The target was the DUF5615 domain-containing protein from Betaproteobacteria.

Target sequence: MKILLDQGLPRTLATLLREIGWDVQHVSERGMSKAQDIAIIALAQKEQRMVVTLDADFHAHLAVSEAIGPSVLRIRMEGQKAEHLAPLIINVLSIAKDEINQGAMITLAKGKVHIKLLPISK

Starting antibody Fv, with heavy (HC) and light (LC) chains each numbered sequentially: VH: EVQLVESGGGLVKPGGSLKLSCTASGFIENVIGESWVRQTPEKRLEWVAFINELEDTIYYPDTVKGRFTISRDNAENTLYLQMSSLKSEDTAIYYCARKKLGGRDYWGLGTTLTVSS VL: DIQMTQSPSSLSASLGGRVTITCKASQDVKDLLAWYQHKPGKGPRLLIHYASTLEPGIPSRFSGSGSGRDYSFSISNLEPEDVATYYCLQSFGTHSFGAGTKLELK

All structures and changes in binding described here were computed, not measured experimentally.

The first mutant combined HC glycine 102 to tyrosine with LC leucine 32 to isoleucine, and ranked below the starting design, which remained the reference. HC Tyr102 lay against target Leu16 and Glu83 but lacked the backbone hydrogen bond that glycine had made to target Glu19. LC Ile32 kept contact with target Arg18 and lost Thr15. Either loss could have outweighed the new packing.

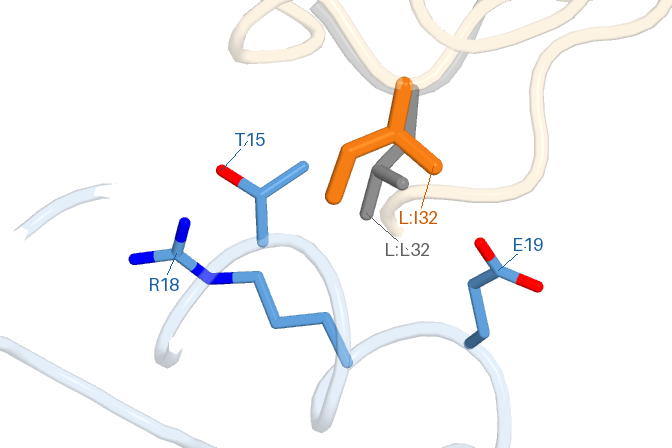
LC leucine 32 to isoleucine near target Thr15, Arg18 and Glu19, with the old side chain gray, the new one orange and target residues blue. In every panel, a dashed line is a polar contact in that particular model; only those that persist from model to model count as bonds in the text.

HC aspartate 56 to isoleucine, together with HC lysine 100 to asparagine, was predicted to be strongly deleterious, and no reliable complex was obtained. HC Asp56 had both contacted and hydrogen-bonded to target Trp22, whereas HC Lys100 had only grazed target Glu19. An isoleucine side chain cannot accept a hydrogen bond, making position 56 the likelier cause.

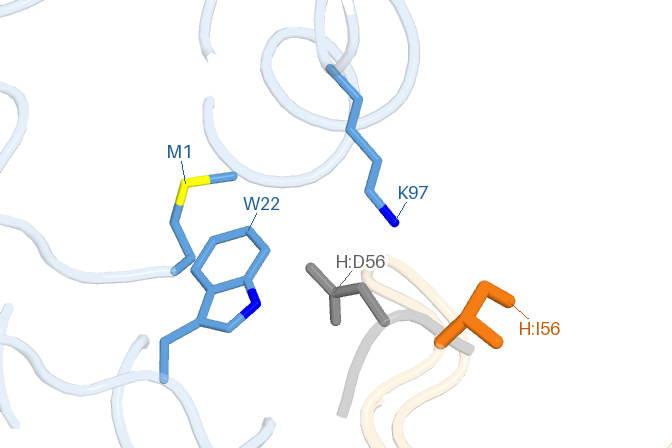
HC aspartate 56 to isoleucine, overlaid on the reference pose, near target Met1, Trp22 and Lys97.

A mutant carrying HC glutamate 29 to proline and HC glutamate 53 to leucine ranked higher and became the reference. Neither glutamate had touched the target consistently, nor did HC Pro29, and HC Leu53 only brushed target Ile90. The contacts therefore did not explain the gain, although removing two negative charges or stiffening CDR-H1 may have contributed.

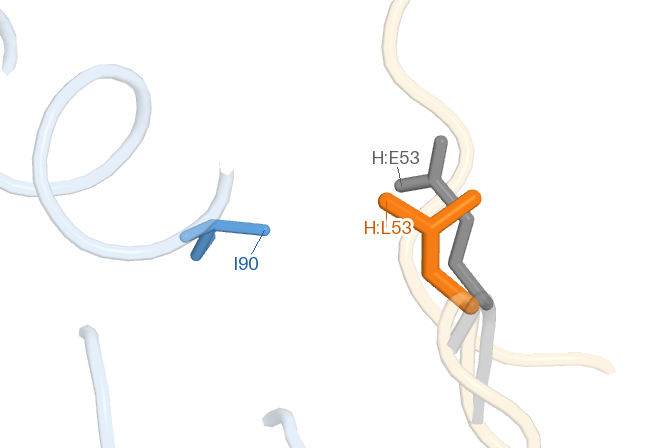
HC glutamate 53 to leucine near target Ile90.

Changing HC asparagine 52 to leucine and HC threonine 57 to arginine was expected to reduce affinity sharply, and the binding mode became uncertain. HC Asn52 had rested on target Ile20 and hydrogen-bonded to its backbone, a bond that a leucine side chain cannot make. Arginine may also have been too large where HC Thr57 had met target Gly21.

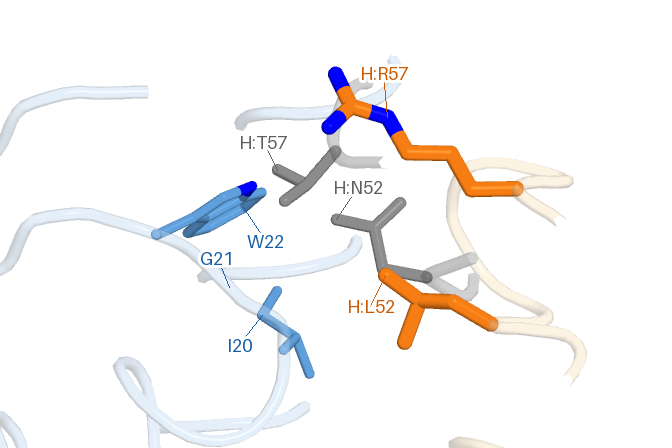
HC asparagine 52 to leucine and threonine 57 to arginine near target Ile20, Gly21 and Trp22.

HC asparagine 52 to tyrosine with HC leucine 54 to isoleucine ranked lower. HC Tyr52 touched target Ile20 and Gly21 without the backbone hydrogen bond, while position 54 kept target Trp22 and exchanged Ser94 for Ile20 and Ile90. HC Glu55 gained a hydrogen bond to target Trp22 and a salt bridge to Lys97. However, HC Asp56 lost its own bond to that tryptophan, and HC Phe50 and Thr57 lost their packing, suggesting that CDR-H2 had settled less favorably.

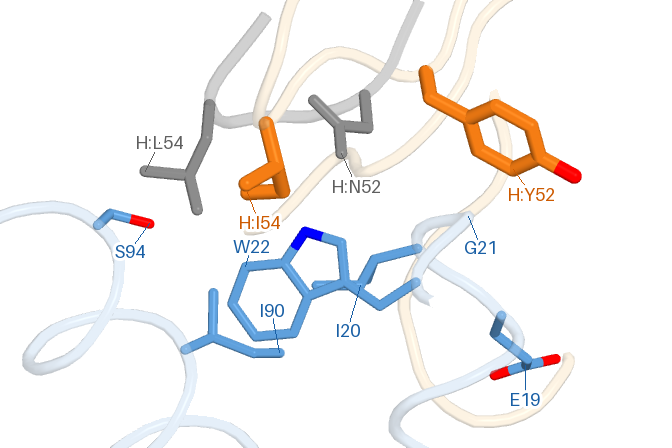
HC leucine 54 to isoleucine and asparagine 52 to tyrosine near target Ile20, Gly21, Trp22, Ile90 and Ser94.

For HC leucine 54 to arginine plus LC leucine 32 to valine, the predicted effect was severely deleterious, with no dependable model of the complex. HC Leu54 had sat against target Trp22 and Ser94, where arginine would bring a positive charge to a largely nonpolar patch near target Lys97. The shorter valine may also have failed to span target Thr15 and Arg18 as LC Leu32 had.

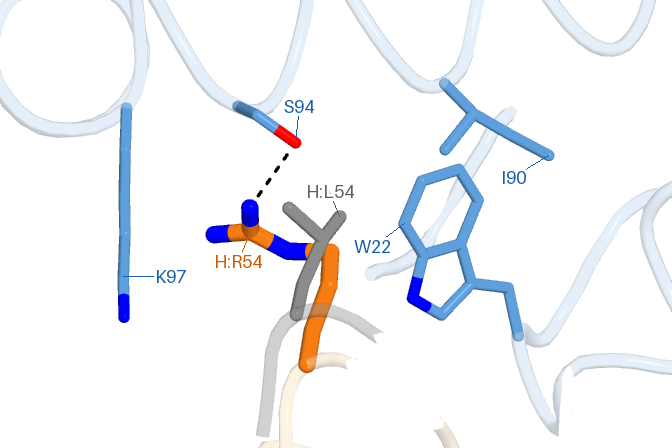
HC leucine 54 to arginine near target Trp22, Ile90, Ser94 and Lys97.

HC leucine 53 to aspartate and LC leucine 32 to phenylalanine together ranked far lower, and the antibody could not be placed with confidence. Aspartate returned an acidic group to a position bordering nonpolar target Ile90, while phenylalanine put a rigid ring where leucine had met target Thr15 and Arg18. Either might have been a poor fit.

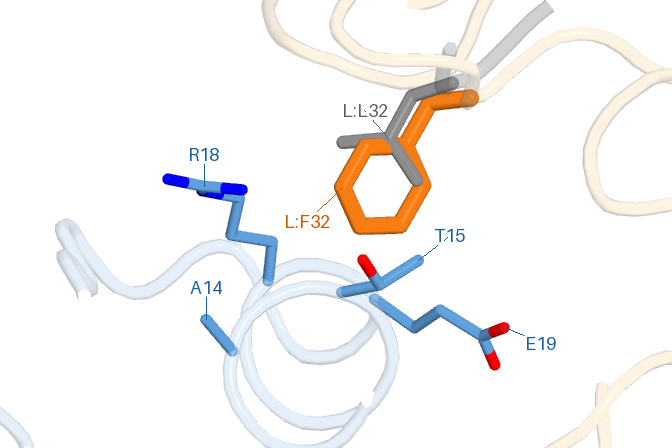
LC leucine 32 to phenylalanine near target Thr15, Arg18 and Glu19.

The pairing of HC aspartate 56 to tryptophan with LC tyrosine 50 to threonine was expected to reduce affinity greatly and yielded no trustworthy pose. It removed the carboxylate that had bonded to target Trp22. It also removed the LC ring that had covered target Thr15, Leu16 and Glu19 and hydrogen-bonded to that glutamate, a reach that threonine probably could not match.

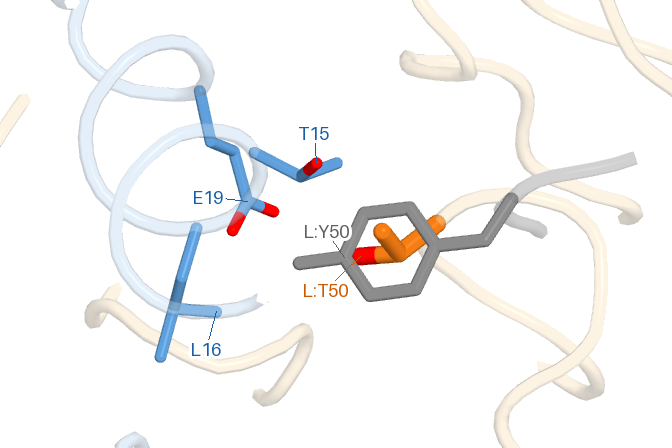
LC tyrosine 50 to threonine near target Thr15, Leu16 and Glu19.

HC leucine 54 to isoleucine, now with LC leucine 32 to tyrosine, ranked far below the reference. HC Ile54 preserved the contacts with target Trp22 and Ser94, and LC Tyr32 kept target Thr15 and Arg18 while adding a hydrogen bond to the arginine. LC Phe92 lost its contact with that arginine, perhaps through crowding, but these modest changes did not account for so large a decline.

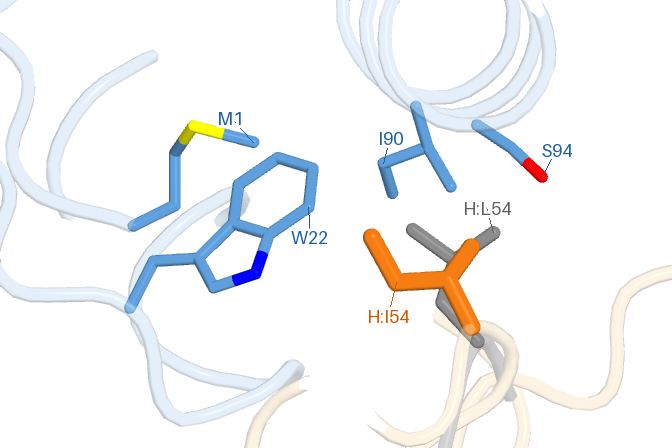
HC leucine 54 to isoleucine near target Trp22, Ile90 and Ser94.

Substituting HC phenylalanine 50 to tryptophan and HC glycine 103 to aspartate was predicted to be deleterious. Phenylalanine had packed against target Ile20, whereas the larger indole only skimmed Glu19 and Ile20. HC Asp103 made no consistent contact, and its charge may have been unfavorable at a position where glycine had lain close to target Glu19.

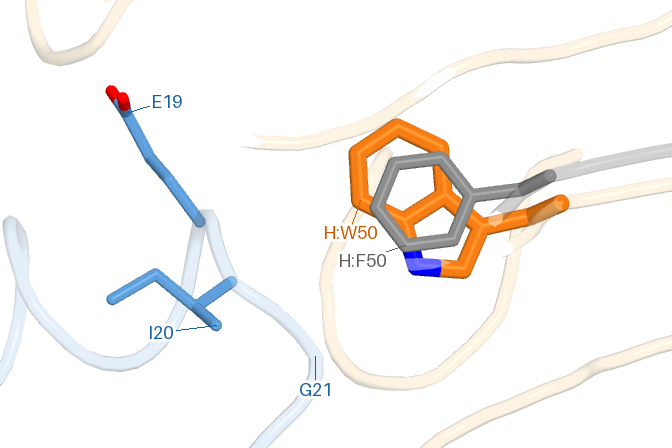
HC phenylalanine 50 to tryptophan near target Glu19, Ile20 and Gly21.

HC threonine 57 to valine combined with LC alanine 51 to glycine was expected to enhance affinity, and this mutant became the reference. HC Val57 lay on target Gly21 just as the similarly shaped threonine had, so the hydroxyl appeared dispensable. LC position 51 had no stable target contact before or after, and the contacts did not reveal the source of the improvement.

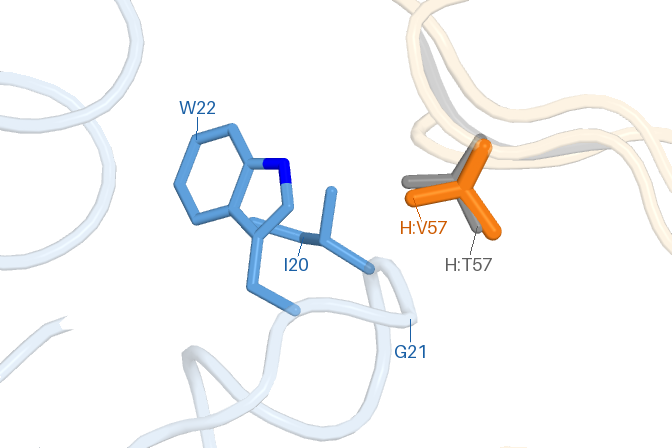
HC threonine 57 to valine near target Ile20, Gly21 and Trp22.

The mutant with HC phenylalanine 50 to tyrosine and HC leucine 54 to tyrosine ranked lower. HC Tyr50 traded packing on target Ile20 for a hydrogen bond to its backbone. HC Tyr54 retained target Trp22 and Ser94 and bonded to the Ile90 backbone, but lost the Leu93 contact that leucine had made in this reference. HC Leu101 gained target Ala86 and Ile90, and HC Gly103 a backbone bond to target Glu19. The additions apparently did not compensate for the lost nonpolar contacts.

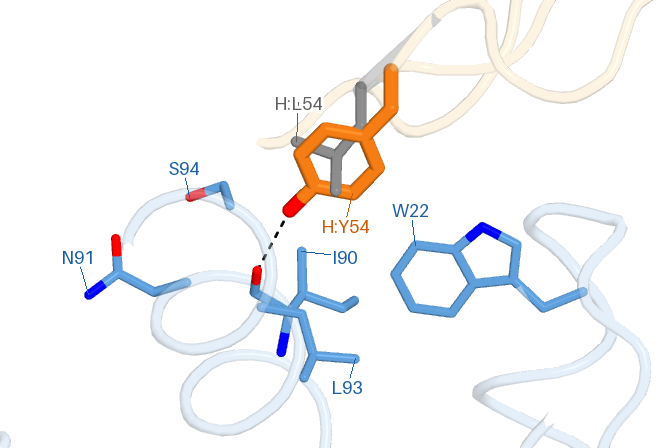
HC leucine 54 to tyrosine near target Trp22, Ile90, Leu93 and Ser94.

HC isoleucine 32 to arginine with HC asparagine 52 to phenylalanine was predicted to be highly deleterious. HC Arg32 formed a salt bridge with target Glu19 but gave up Ile20, and HC Phe52 contacted target Leu16, Glu19, Ile20 and Ile90 without the backbone hydrogen bond. The antibody shifted: HC Phe50 left target Ile20, HC Leu54 moved from target Trp22 and Leu93 to Glu83, and HC Glu55 met target Pro87 and Ile90. The larger side chains had probably displaced CDR-H2.

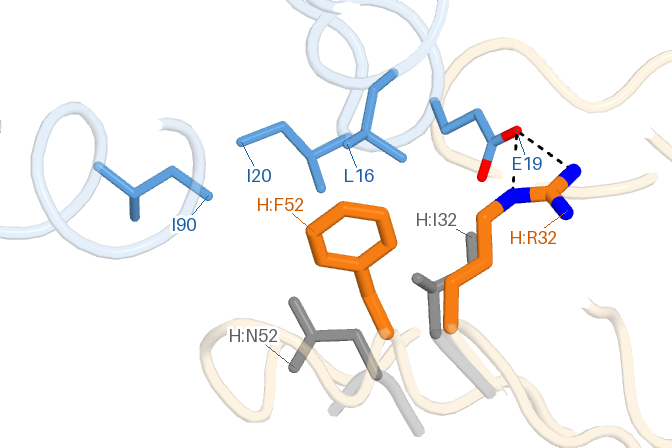
HC asparagine 52 to phenylalanine and isoleucine 32 to arginine near target Leu16, Glu19, Ile20 and Ile90, with the reference overlaid on the mutant pose.

A large drop in rank followed HC phenylalanine 50 to histidine plus HC asparagine 52 to valine. HC His50 had no persistent target contact, and HC Val52 touched target Ile20 without bonding to its backbone. HC Leu54 exchanged target Leu93 and Ser94 for Ile90, and the hydrogen bond to target Trp22 passed from HC Asp56 to Glu55. A weakened hold on target Ile20 thus seemed to unsettle the neighboring loop residues.

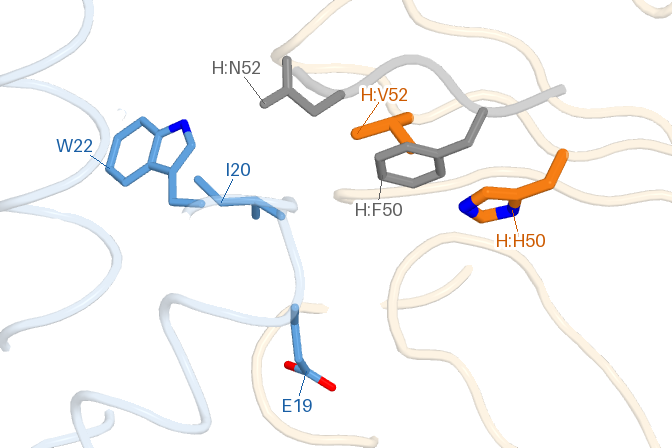
HC asparagine 52 to valine and phenylalanine 50 to histidine near target Glu19, Ile20 and Trp22.

HC glycine 102 to asparagine with LC phenylalanine 92 to leucine was predicted to be beneficial and was adopted as the reference. Unlike the earlier tyrosine, HC Asn102 reached target Leu16 while keeping the backbone hydrogen bond to Glu19, and HC Leu101 switched from target Leu16 to Ile90. LC Leu92 made only marginal contact with target Arg18, where phenylalanine had packed, and the like-charged LC Lys30 approached that arginine. The gain therefore plausibly arose in CDR-H3, although neither substitution was tested alone.

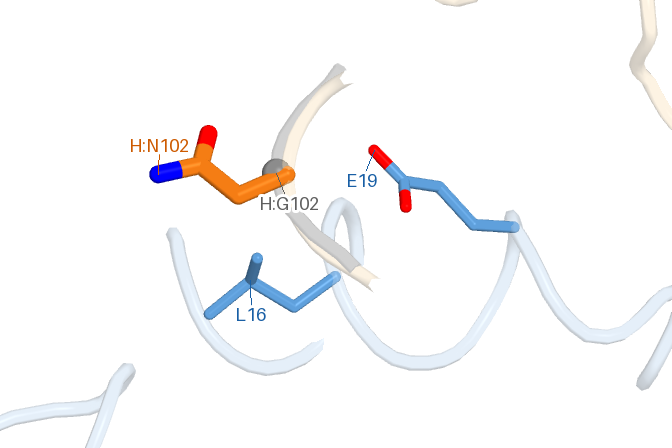
HC glycine 102 to asparagine near target Leu16 and Glu19.

HC lysine 99 to asparagine together with LC tyrosine 50 to phenylalanine was expected to reduce affinity. HC Lys99 had packed and formed a salt bridge with target Glu19, which asparagine no longer engaged. LC Phe50 still covered target Thr15, Leu16 and Glu19 but had no hydroxyl to bond to the glutamate. HC Leu101 returned from target Ile90 to Leu16, and HC Leu54 lost target Leu93. Depriving one carboxylate of two polar partners was the likely cost.

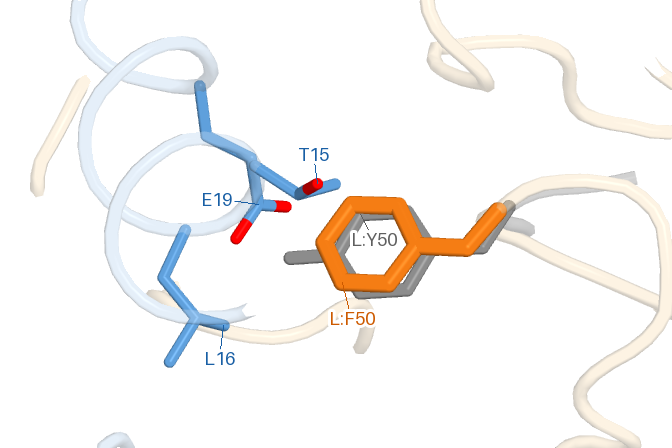
LC tyrosine 50 to phenylalanine near target Thr15, Leu16 and Glu19.

The best design carried HC Pro29, Leu53, Val57 and Asn102 with LC Gly51 and Leu92. It ranked far above the starting design, and its interface was predicted with confidence.

Final sequence: VH: EVQLVESGGGLVKPGGSLKLSCTASGFIPNVIGESWVRQTPEKRLEWVAFINLLEDVIYYPDTVKGRFTISRDNAENTLYLQMSSLKSEDTAIYYCARKKLNGRDYWGLGTTLTVSS VL: DIQMTQSPSSLSASLGGRVTITCKASQDVKDLLAWYQHKPGKGPRLLIHYGSTLEPGIPSRFSGSGSGRDYSFSISNLEPEDVATYYCLQSLGTHSFGAGTKLELK

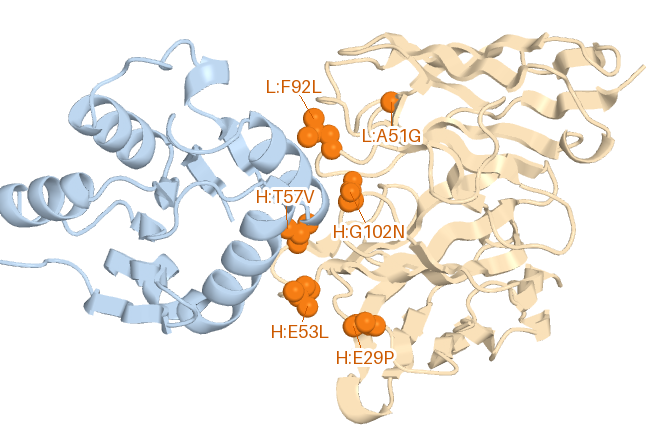
The final complex, with the target pale blue, the antibody pale orange and side chains differing from the start as orange spheres.

Overall, the predictions favored a binder centered on target Glu19, Ile20 and Trp22, although paired substitutions left individual contributions inferred. Target Glu19 was best served by a positive charge at HC Lys99, an aromatic hydroxyl at LC Tyr50 and a backbone hydrogen bond from HC 102, where asparagine also reached target Leu16. Target Ile20 called for nonpolar packing from HC Ile32 and Phe50 and a small amide at HC Asn52 to bond to its backbone. Target Trp22 favored an acceptor at HC Asp56, which also bonded to the target Met1 backbone in the final model, and leucine at HC 54, extending to target Leu93 and Ser94. Aliphatic side chains suited the margins: HC Val57 on target Gly21, HC Leu101 on target Pro87 and Ile90, and LC Leu32 on target Arg18.

The predictions disfavored every mutant that replaced HC Phe50, Asn52, Leu54 or Asp56, or LC Leu32 or Tyr50. They argued against adding bulk or charge at the nonpolar contacts, and against gaining new hydrogen bonds or salt bridges at the expense of the established fit.